User: The target is an inhibitor I9 domain-containing protein from Rhizoctonia solani: MAICIVMFKSDTTKDQMADYLNHVQENGATIKHFYESIKGVALEMDSCEASFVKDPIVESIEPDGTVSTSSKFRF
The starting nanobody is: QLQLVESGGGLVQAGGSMRLSCAASGSVSSKYPGWHRQAPGKQRELVAAIVVTVLIYDDSVKGRFTISRDNTKNTVYLQMNSLKVEDTAVYYCARRVLEGGESIRYWGQGTQVTVSS

Modelled complex:
């Protein structure tokens, strides 16, 4: 099990984010925290590389605890 | 196969309160309830949703509206406080149900909410 940080694109709507959260939950991810103001979510799942987490509304997917120069989000 | 019945709409003065209910018949996952609204000349837009334990609200209703559910009654509520004229719309409840490996969104018929100044 890993914690995966998903950041949505800045123009993503709340309806699109809700649909995405439903989709990943249906595929076995656990929603650990929803960071609504910065359009991010922390998911618990087996691998951050799973195909079901990729979506046109997603800007980035990174394992928790990873530091990146392009990261907009720290937990 | 899933039927959603909204109730509780009507006419209310600005600043007032109203509670909408949405009862579901049939087997329903309570993880995915939501409320949308459609104002005249606009597309149907999300108002509030429950995704498992996450509550999502449109910015225009935060602090004024509360979505909740009663799993023993298969019923979802929208408590609307401090109503404004711009909240006037037809309100639709929605549920997502996994059928045959696909997530299907079901809608109620809608209930009119009219906020007068």
């Amino acid at each position: 099990m890993a914690i995966c940080i998903v950041m949505f694109k800045s123009d993503t709507t709340k309806d699109q984010m809700a649909d995405y959260l439903n989709h990943v939950q249906e595929n076995g991810a656990t929603i650990k925290h929803f960071y609504e103001s910065i359009k991010g979510v922390a998911l618990e799942m087996d691998s951050c590389e799973a195909s079901f987490v990729k979506d046109p509304i997603v800007e980035s997917i990174e394992p928790d605890g990873t530091v990146s120069t392009s990261s907009k989000f720290r937990f | 196969q899933l039927q959603l019945v909204e109730s509780g709409g009507g006419l209310v003065q600005a600043g007032g309160s109203m509670r909408l209910s949405c009862a579901a018949s049939g087997s329903v996952s309570s993880k995915y309830p939501g409320w949308h609204r459609q104002a005249p000349g606009k597309q149907r837009e999300l108002v509030a949703a429950i995704v498992v334990t996450v509550l999502i609200y449109d910015d225009s209703v935060k602090g004024r509206f509360t979505i909740s559910r009663d799993n023993t009654k298969n019923t979802v509520y929208l408590q609307m406080n401090s109503l404004k004229v711009e909240d006037t719309a037809v309100y639709y409840c929605a549920r997502r149900v996994l059928e045959g490996g696909e997530s299907i969104r079901y809608w109620g018929q809608g209930t009119q909410v009219t906020v007068s100044s």
Where do they meet?

Reply: The structures and outcomes discussed here are all computed, not measured. Numbering runs sequentially along each chain, without an antibody scheme.

The site is mainly a helical face of the target, from Lys14 to Glu26, beside strand residue Phe34 and loop residue Glu36. The binder's CDR2 lays Val51, Val54 and Ile56 over a hydrophobic patch of target Ala18, Leu21 and Phe34. Tyr32 in CDR1 lies against the helix, while Arg96 and Arg105 in CDR3 pair with its aspartates. In the binder's framework, Asp59 forms a salt bridge with target Lys14, and Lys62 with target Glu36.

Each mutant is compared with the working design, the best so far.

User: What does p.Asp58Leu do?

Reply: The modelled interaction gets much weaker. Asp58 in CDR2 only grazes target Lys14, yet the mutant has no reliable placement on the target. Losing a negative charge near that lysine may matter, though so marginal a contact explains little.

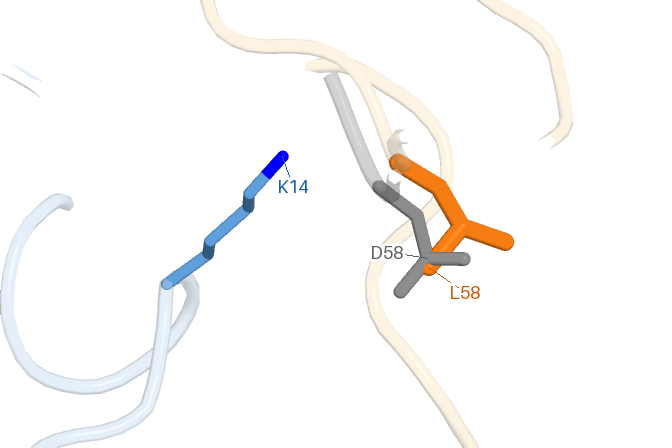
The mutation p.Asp58Leu is shown near target Lys14, with the old side chain gray, the new one orange and the target blue. These views use one predicted model apiece and draw its polar contacts as dashes; the text follows the consensus of the predictions, so the two can differ.

User: And next door, p.Tyr57Arg?

Reply: It makes the modelled interaction much weaker. Binder Tyr57 hydrogen-bonds to target Lys14 through the backbone, which arginine could also do, so that contact doesn't explain why the mutant's position becomes uncertain.

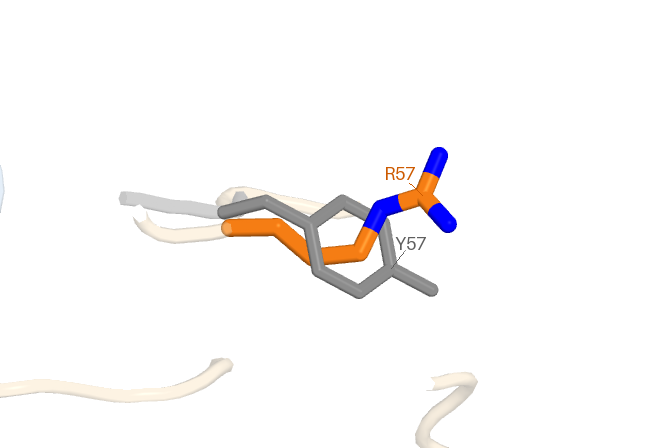
This view of p.Tyr57Arg has no target residue close enough to draw.

User: What about p.Arg96Leu in CDR3?

Reply: The modelled interaction becomes far weaker, with no dependable binding arrangement. Binder Arg96 forms a salt bridge with target Asp19 and rests against target Asn22. Leucine cannot pair with the acid, which is a likely cause.

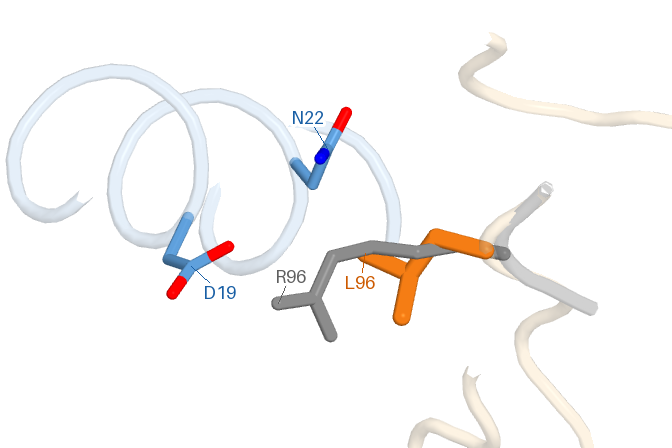
Here p.Arg96Leu is overlaid on the working design's pose, beside target Asp19 and Asn22.

User: How does p.Val51Ile fare?

Reply: The result is a much weaker modelled interaction. Binder Val51 nestles against target Ala18, Leu21 and Asn22. Isoleucine is also hydrophobic but larger, so space may be tight, although the mutant's own contacts are uncertain.

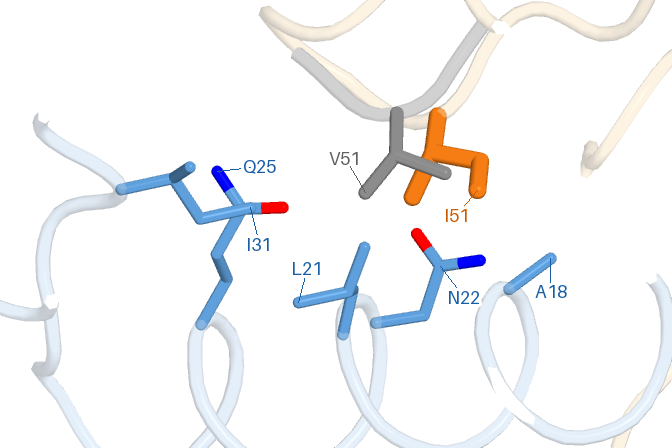
Target Ala18, Leu21, Asn22, Gln25 and Ile31 surround p.Val51Ile.

User: What happens with p.Tyr32Phe + p.Arg96Gly + p.Arg105Tyr?

Reply: Together they make the modelled interaction far weaker, and no trustworthy complex emerges. Binder Tyr32 loses its hydroxyl beside target Asn22, Gln25 and Glu26, and the arginines that pair with target Asp15 and Asp19 disappear. Lost charge is a plausible cause, but the effects cannot be separated.

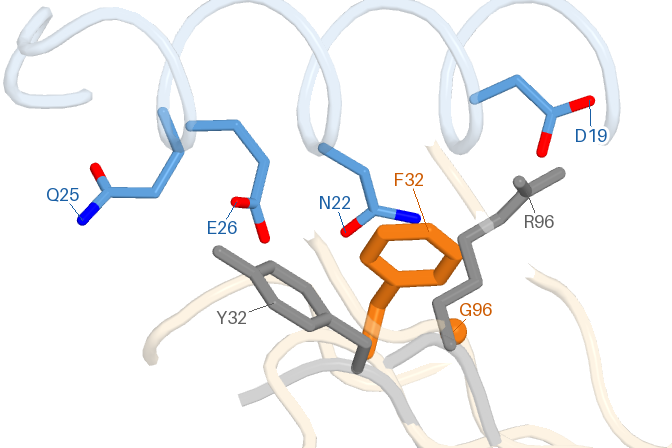
An overlay on the working design's pose shows p.Tyr32Phe + p.Arg96Gly with target Asp19, Asn22, Gln25 and Glu26.

User: And p.Val51Phe + p.Val52Tyr + p.Arg105Lys?

Reply: The modelled interaction gets much weaker. Both binder valines sit against the helix, Val52 at target Gln25, and aromatic rings may crowd it. Lysine keeps the charge at binder position 105 with less reach. Without a reliable structure, the blame stays open.

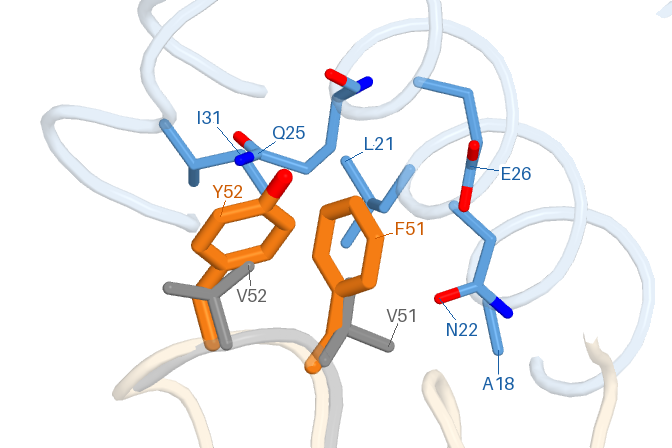
Placed on the working design's pose, p.Val51Phe + p.Val52Tyr appear near target Ala18, Leu21, Asn22 and Gln25.

User: What comes of p.Val51Tyr + p.Ile56Met + p.Arg96His?

Reply: A far weaker modelled interaction, with the binder's placement unresolved. Binder Ile56 fits against target Lys14, Ala18 and Phe34, and flexible methionine may fill that space less well. Tyrosine could be too bulky, and mostly neutral histidine is a poor partner for target Asp19.

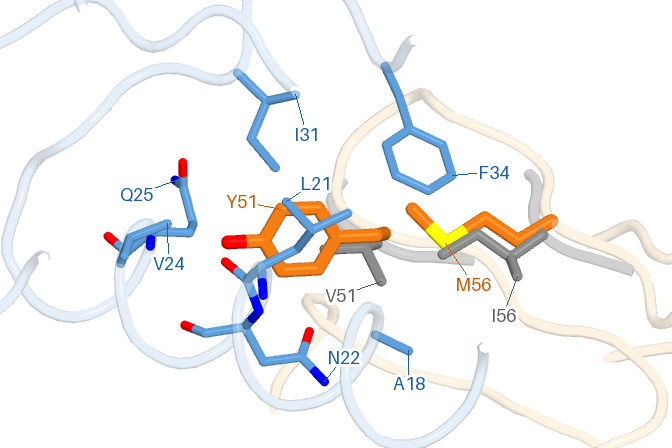
The pair p.Val51Tyr + p.Ile56Met is superimposed on the working design's pose near target Ala18, Leu21 and Phe34.

User: What does p.Tyr32Trp do alone?

Reply: The modelled interaction gets weaker, though less drastically than with the earlier mutants. Binder Tyr32 lies along target Asn22, Gln25 and Glu26. A bigger, more hydrophobic ring may suit that polar surface less, but its contacts cannot be assigned with confidence.

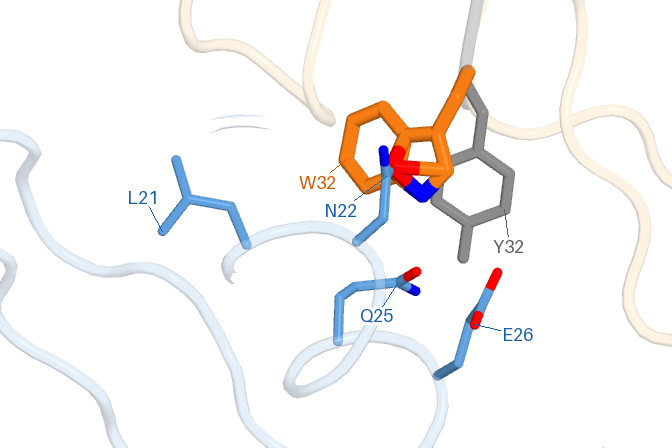
Target Leu21, Asn22, Gln25 and Glu26 are drawn around p.Tyr32Trp.

User: How about p.Val51Leu + p.Arg96Lys + p.Leu98Arg?

Reply: This set leaves the modelled interaction much weaker and the geometry in doubt. Lysine could still pair with target Asp19, and binder Leu98 in CDR3 only brushes target Glu26. Crowding at binder position 51 would fit the isoleucine result, but is not isolated here.

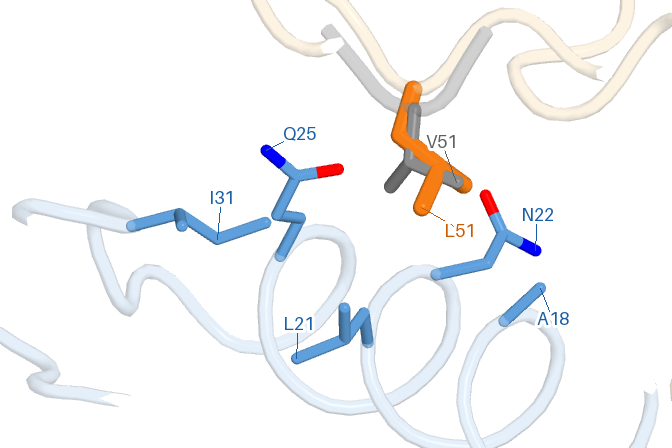
The close-up shows p.Val51Leu among target Ala18, Leu21, Asn22, Gln25 and Ile31.

User: And p.Val52His + p.Leu98Arg + p.Arg105Asn?

Reply: The modelled interaction is far weaker, with no settled docking. Asparagine cannot keep binder Arg105's salt bridges to target Asp15 and Asp19, and histidine alters the surface meeting target Gln25. Any attraction between the new arginine and target Glu26 apparently fails to compensate.

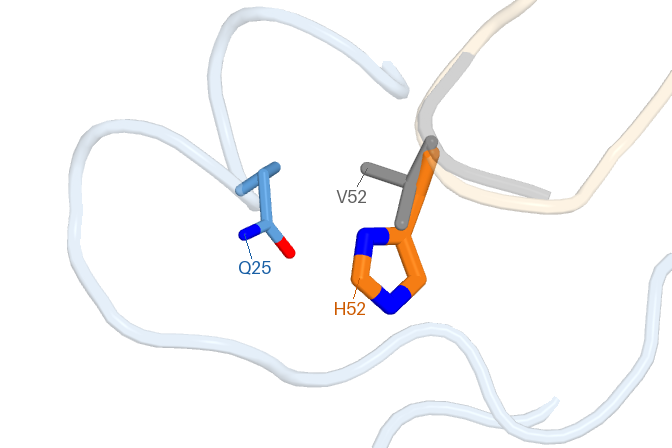
Laid onto the working design's pose, p.Val52His is shown with target Gln25.

User: What about p.Pro33Gly + p.Val54Thr + p.Arg96Lys?

Reply: The modelled interaction gets much stronger, and this becomes the working design. Binder position 33, in CDR1, has no steady target contact before or after. Binder Thr54 rests on target Phe34 as valine does, and binder Lys96 keeps the salt bridge to target Asp19 while giving up packing against target Asn22.

Other contacts shift too. Binder Tyr32 leaves target Gln25 and Glu26 and reaches target Ala18, binder Lys31 settles against target Gln25, and binder Ser103 gains a hydrogen bond to target Asn22. Replacing rigid proline with glycine may let CDR1 reseat itself, but no single mutation can take the credit.

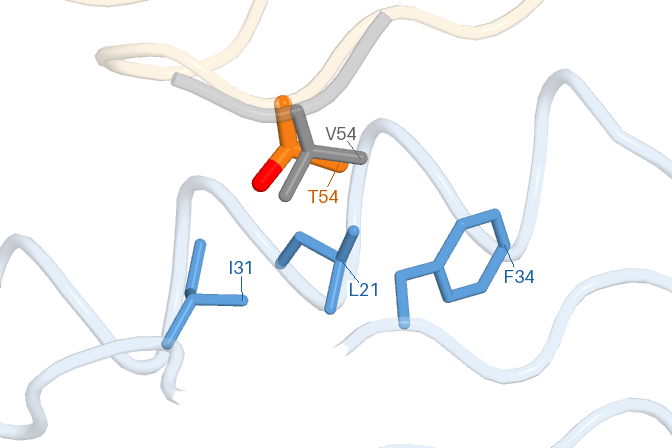
Target Leu21, Ile31 and Phe34 are shown beside p.Val54Thr.

User: On that background, what does p.Ile56Arg do?

Reply: It makes the modelled interaction far weaker, and the binder loses its well-defined placement. A long, charged side chain probably suits neither the hydrophobic surface of target Ala18 and Phe34, which isoleucine covers, nor the positive charge of target Lys14.

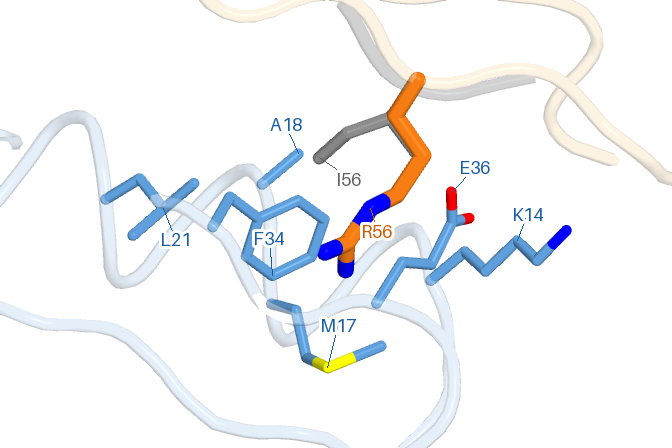
An overlay on the working design's pose shows p.Ile56Arg near target Lys14, Ala18, Phe34 and Glu36.

User: And p.Lys31Arg + p.Tyr32Phe + p.Arg105Ser?

Reply: The modelled interaction becomes much weaker, leaving no credible contacts to inspect. The CDR1 mutations are conservative but affect residues touching target Ala18, Asn22 and Gln25. Serine removes the charge facing target Asp15 and Asp19. Either region could be responsible.

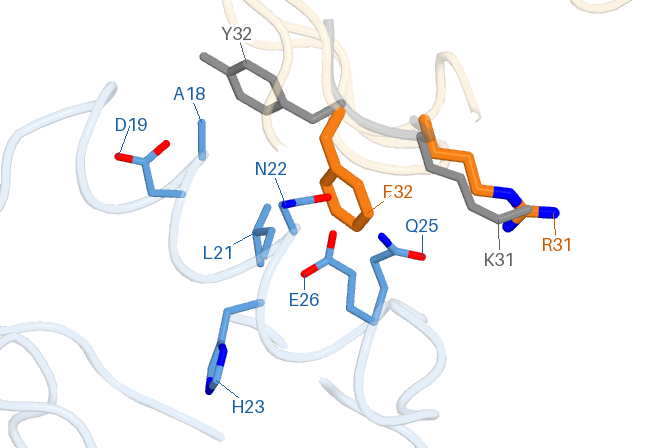
Here p.Lys31Arg + p.Tyr32Phe are set on the working design's pose by target Ala18, Asn22 and Gln25.

User: What if those positions take p.Lys31Thr + p.Tyr32Arg + p.Arg105His?

Reply: Again the modelled interaction gets far weaker, and the arrangement is uncertain. Threonine may fall short of target Gln25, arginine replaces the ring against target Ala18 and Asn22, and histidine is unlikely to sustain the salt bridges to the target's aspartates.

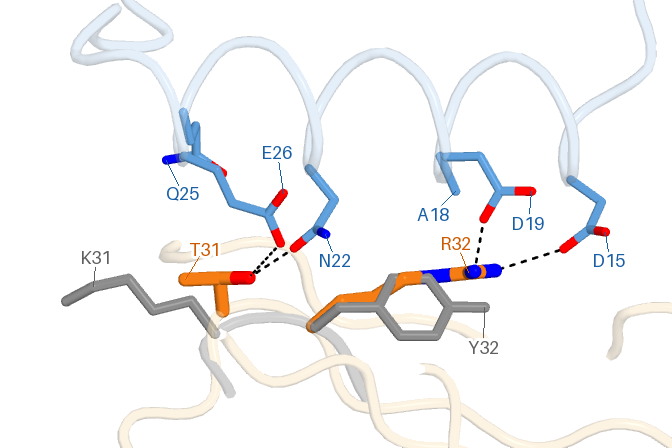
The mutations p.Lys31Thr + p.Tyr32Arg appear with target Ala18, Asp19, Asn22 and Gln25.

User: How does p.Tyr32Asn + p.Val51Leu + p.Thr54Pro turn out?

Reply: Its modelled interaction is much weaker. Binder Asn32 hydrogen-bonds to target Asn22 but lacks tyrosine's contact with target Ala18. Binder Leu51 keeps target Leu21 while losing Ala18 and Asn22, and binder Pro54 touches target Ile31 as well as Phe34. Binder Lys31, Leu98 and Ser103 also lose their contacts with target Gln25, Glu26 and Asn22, respectively. The local gains seem outweighed by a poorer fit along the helix.

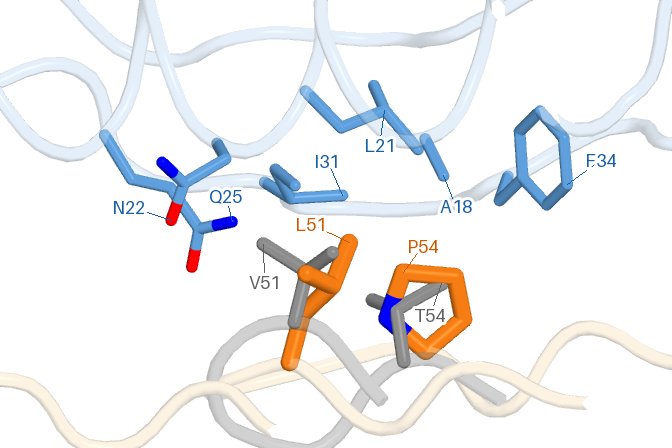
Target Ala18, Leu21, Asn22, Ile31 and Phe34 frame p.Val51Leu + p.Thr54Pro.

User: What about p.Lys31Arg + p.Val52Ile + p.Arg105Tyr?

Reply: These give a far weaker modelled interaction and no convincing bound structure. Binder Lys31 and Val52 both meet target Gln25, where larger replacements may not fit, and tyrosine offers target Asp15 and Asp19 no positive charge.

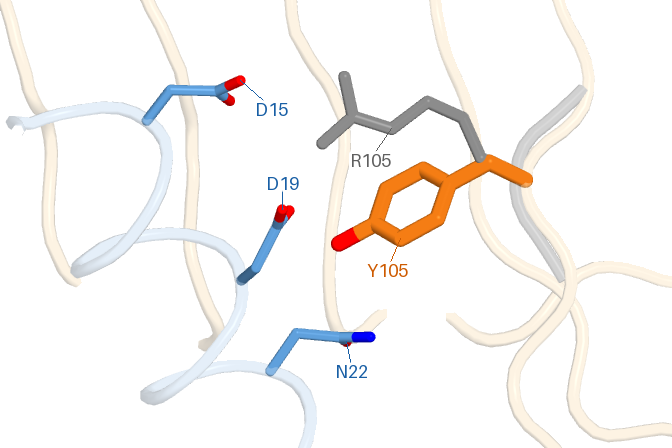
Superimposed on the working design's pose, p.Arg105Tyr is shown with target Asp15, Asp19 and Asn22.

User: And p.Gly100Asn?

Reply: The modelled interaction gets stronger, so the mutation joins the working design. Neither residue at this CDR3 position touches the target steadily, and binder Ser103 loses its hydrogen bond to target Asn22. The contacts don't explain the gain, though asparagine might restrict the loop's shape helpfully.

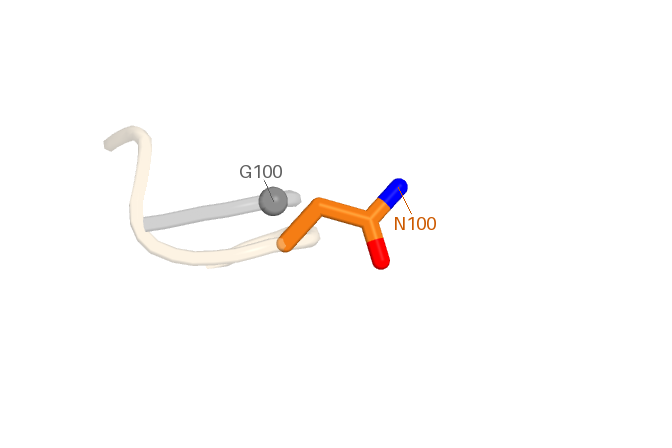
The close-up shows p.Gly100Asn, with no target residue near enough to include.

User: Which design is best overall?

Reply: The one carrying p.Pro33Gly + p.Val54Thr + p.Arg96Lys + p.Gly100Asn. Its modelled interaction is much stronger than the starting nanobody's, and its interface is predicted with confidence.

Its sequence is: QLQLVESGGGLVQAGGSMRLSCAASGSVSSKYGGWHRQAPGKQRELVAAIVVTTLIYDDSVKGRFTISRDNTKNTVYLQMNSLKVEDTAVYYCARKVLENGESIRYWGQGTQVTVSS

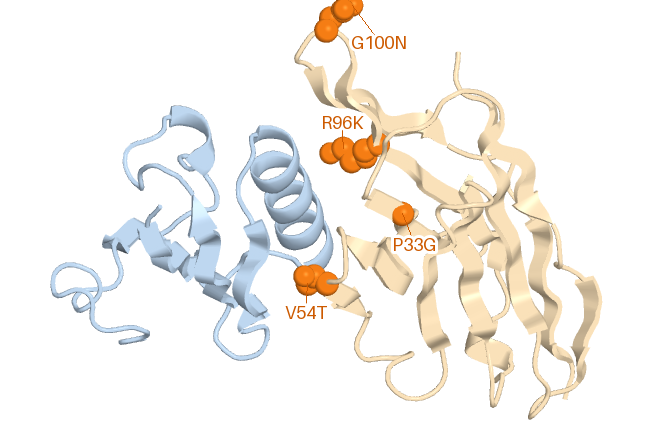
The whole final complex shows the target in pale blue, the binder in pale orange and the side chains that differ from the start as orange spheres.

User: So what does this target want from a binder?

Reply: The predictions favor a compact, uncharged CDR2 surface over target Ala18, Leu21 and Phe34, supplied by binder Val51, Thr54 and Ile56. They argue against enlarging Val51, even to isoleucine, or replacing Ile56 with arginine.

Around that patch, they favor complementary charges. In the best design, binder Lys96 and Arg105 pair with target Asp19, binder Asp59 with target Lys14, and binder Lys62 with target Glu36. Binder position 96 appears to need a positive charge. Arg105 also looks worth keeping, though it changes only alongside other mutations.

Along the helix's polar stretch, the favored design sets binder Tyr32 against target Asn22, binder Lys31 and Val52 against target Gln25, and binder Leu98 and Ser103 at target Glu26, the serine through a hydrogen bond. Tryptophan at binder position 32 is disfavored, as are arginine at 57 and leucine at 58.

Both predicted gains include a mutation without steady target contact, at binder position 33 or 100. That suggests preserving the size and charge of the contacting side chains while exploring the loop residues that may position them.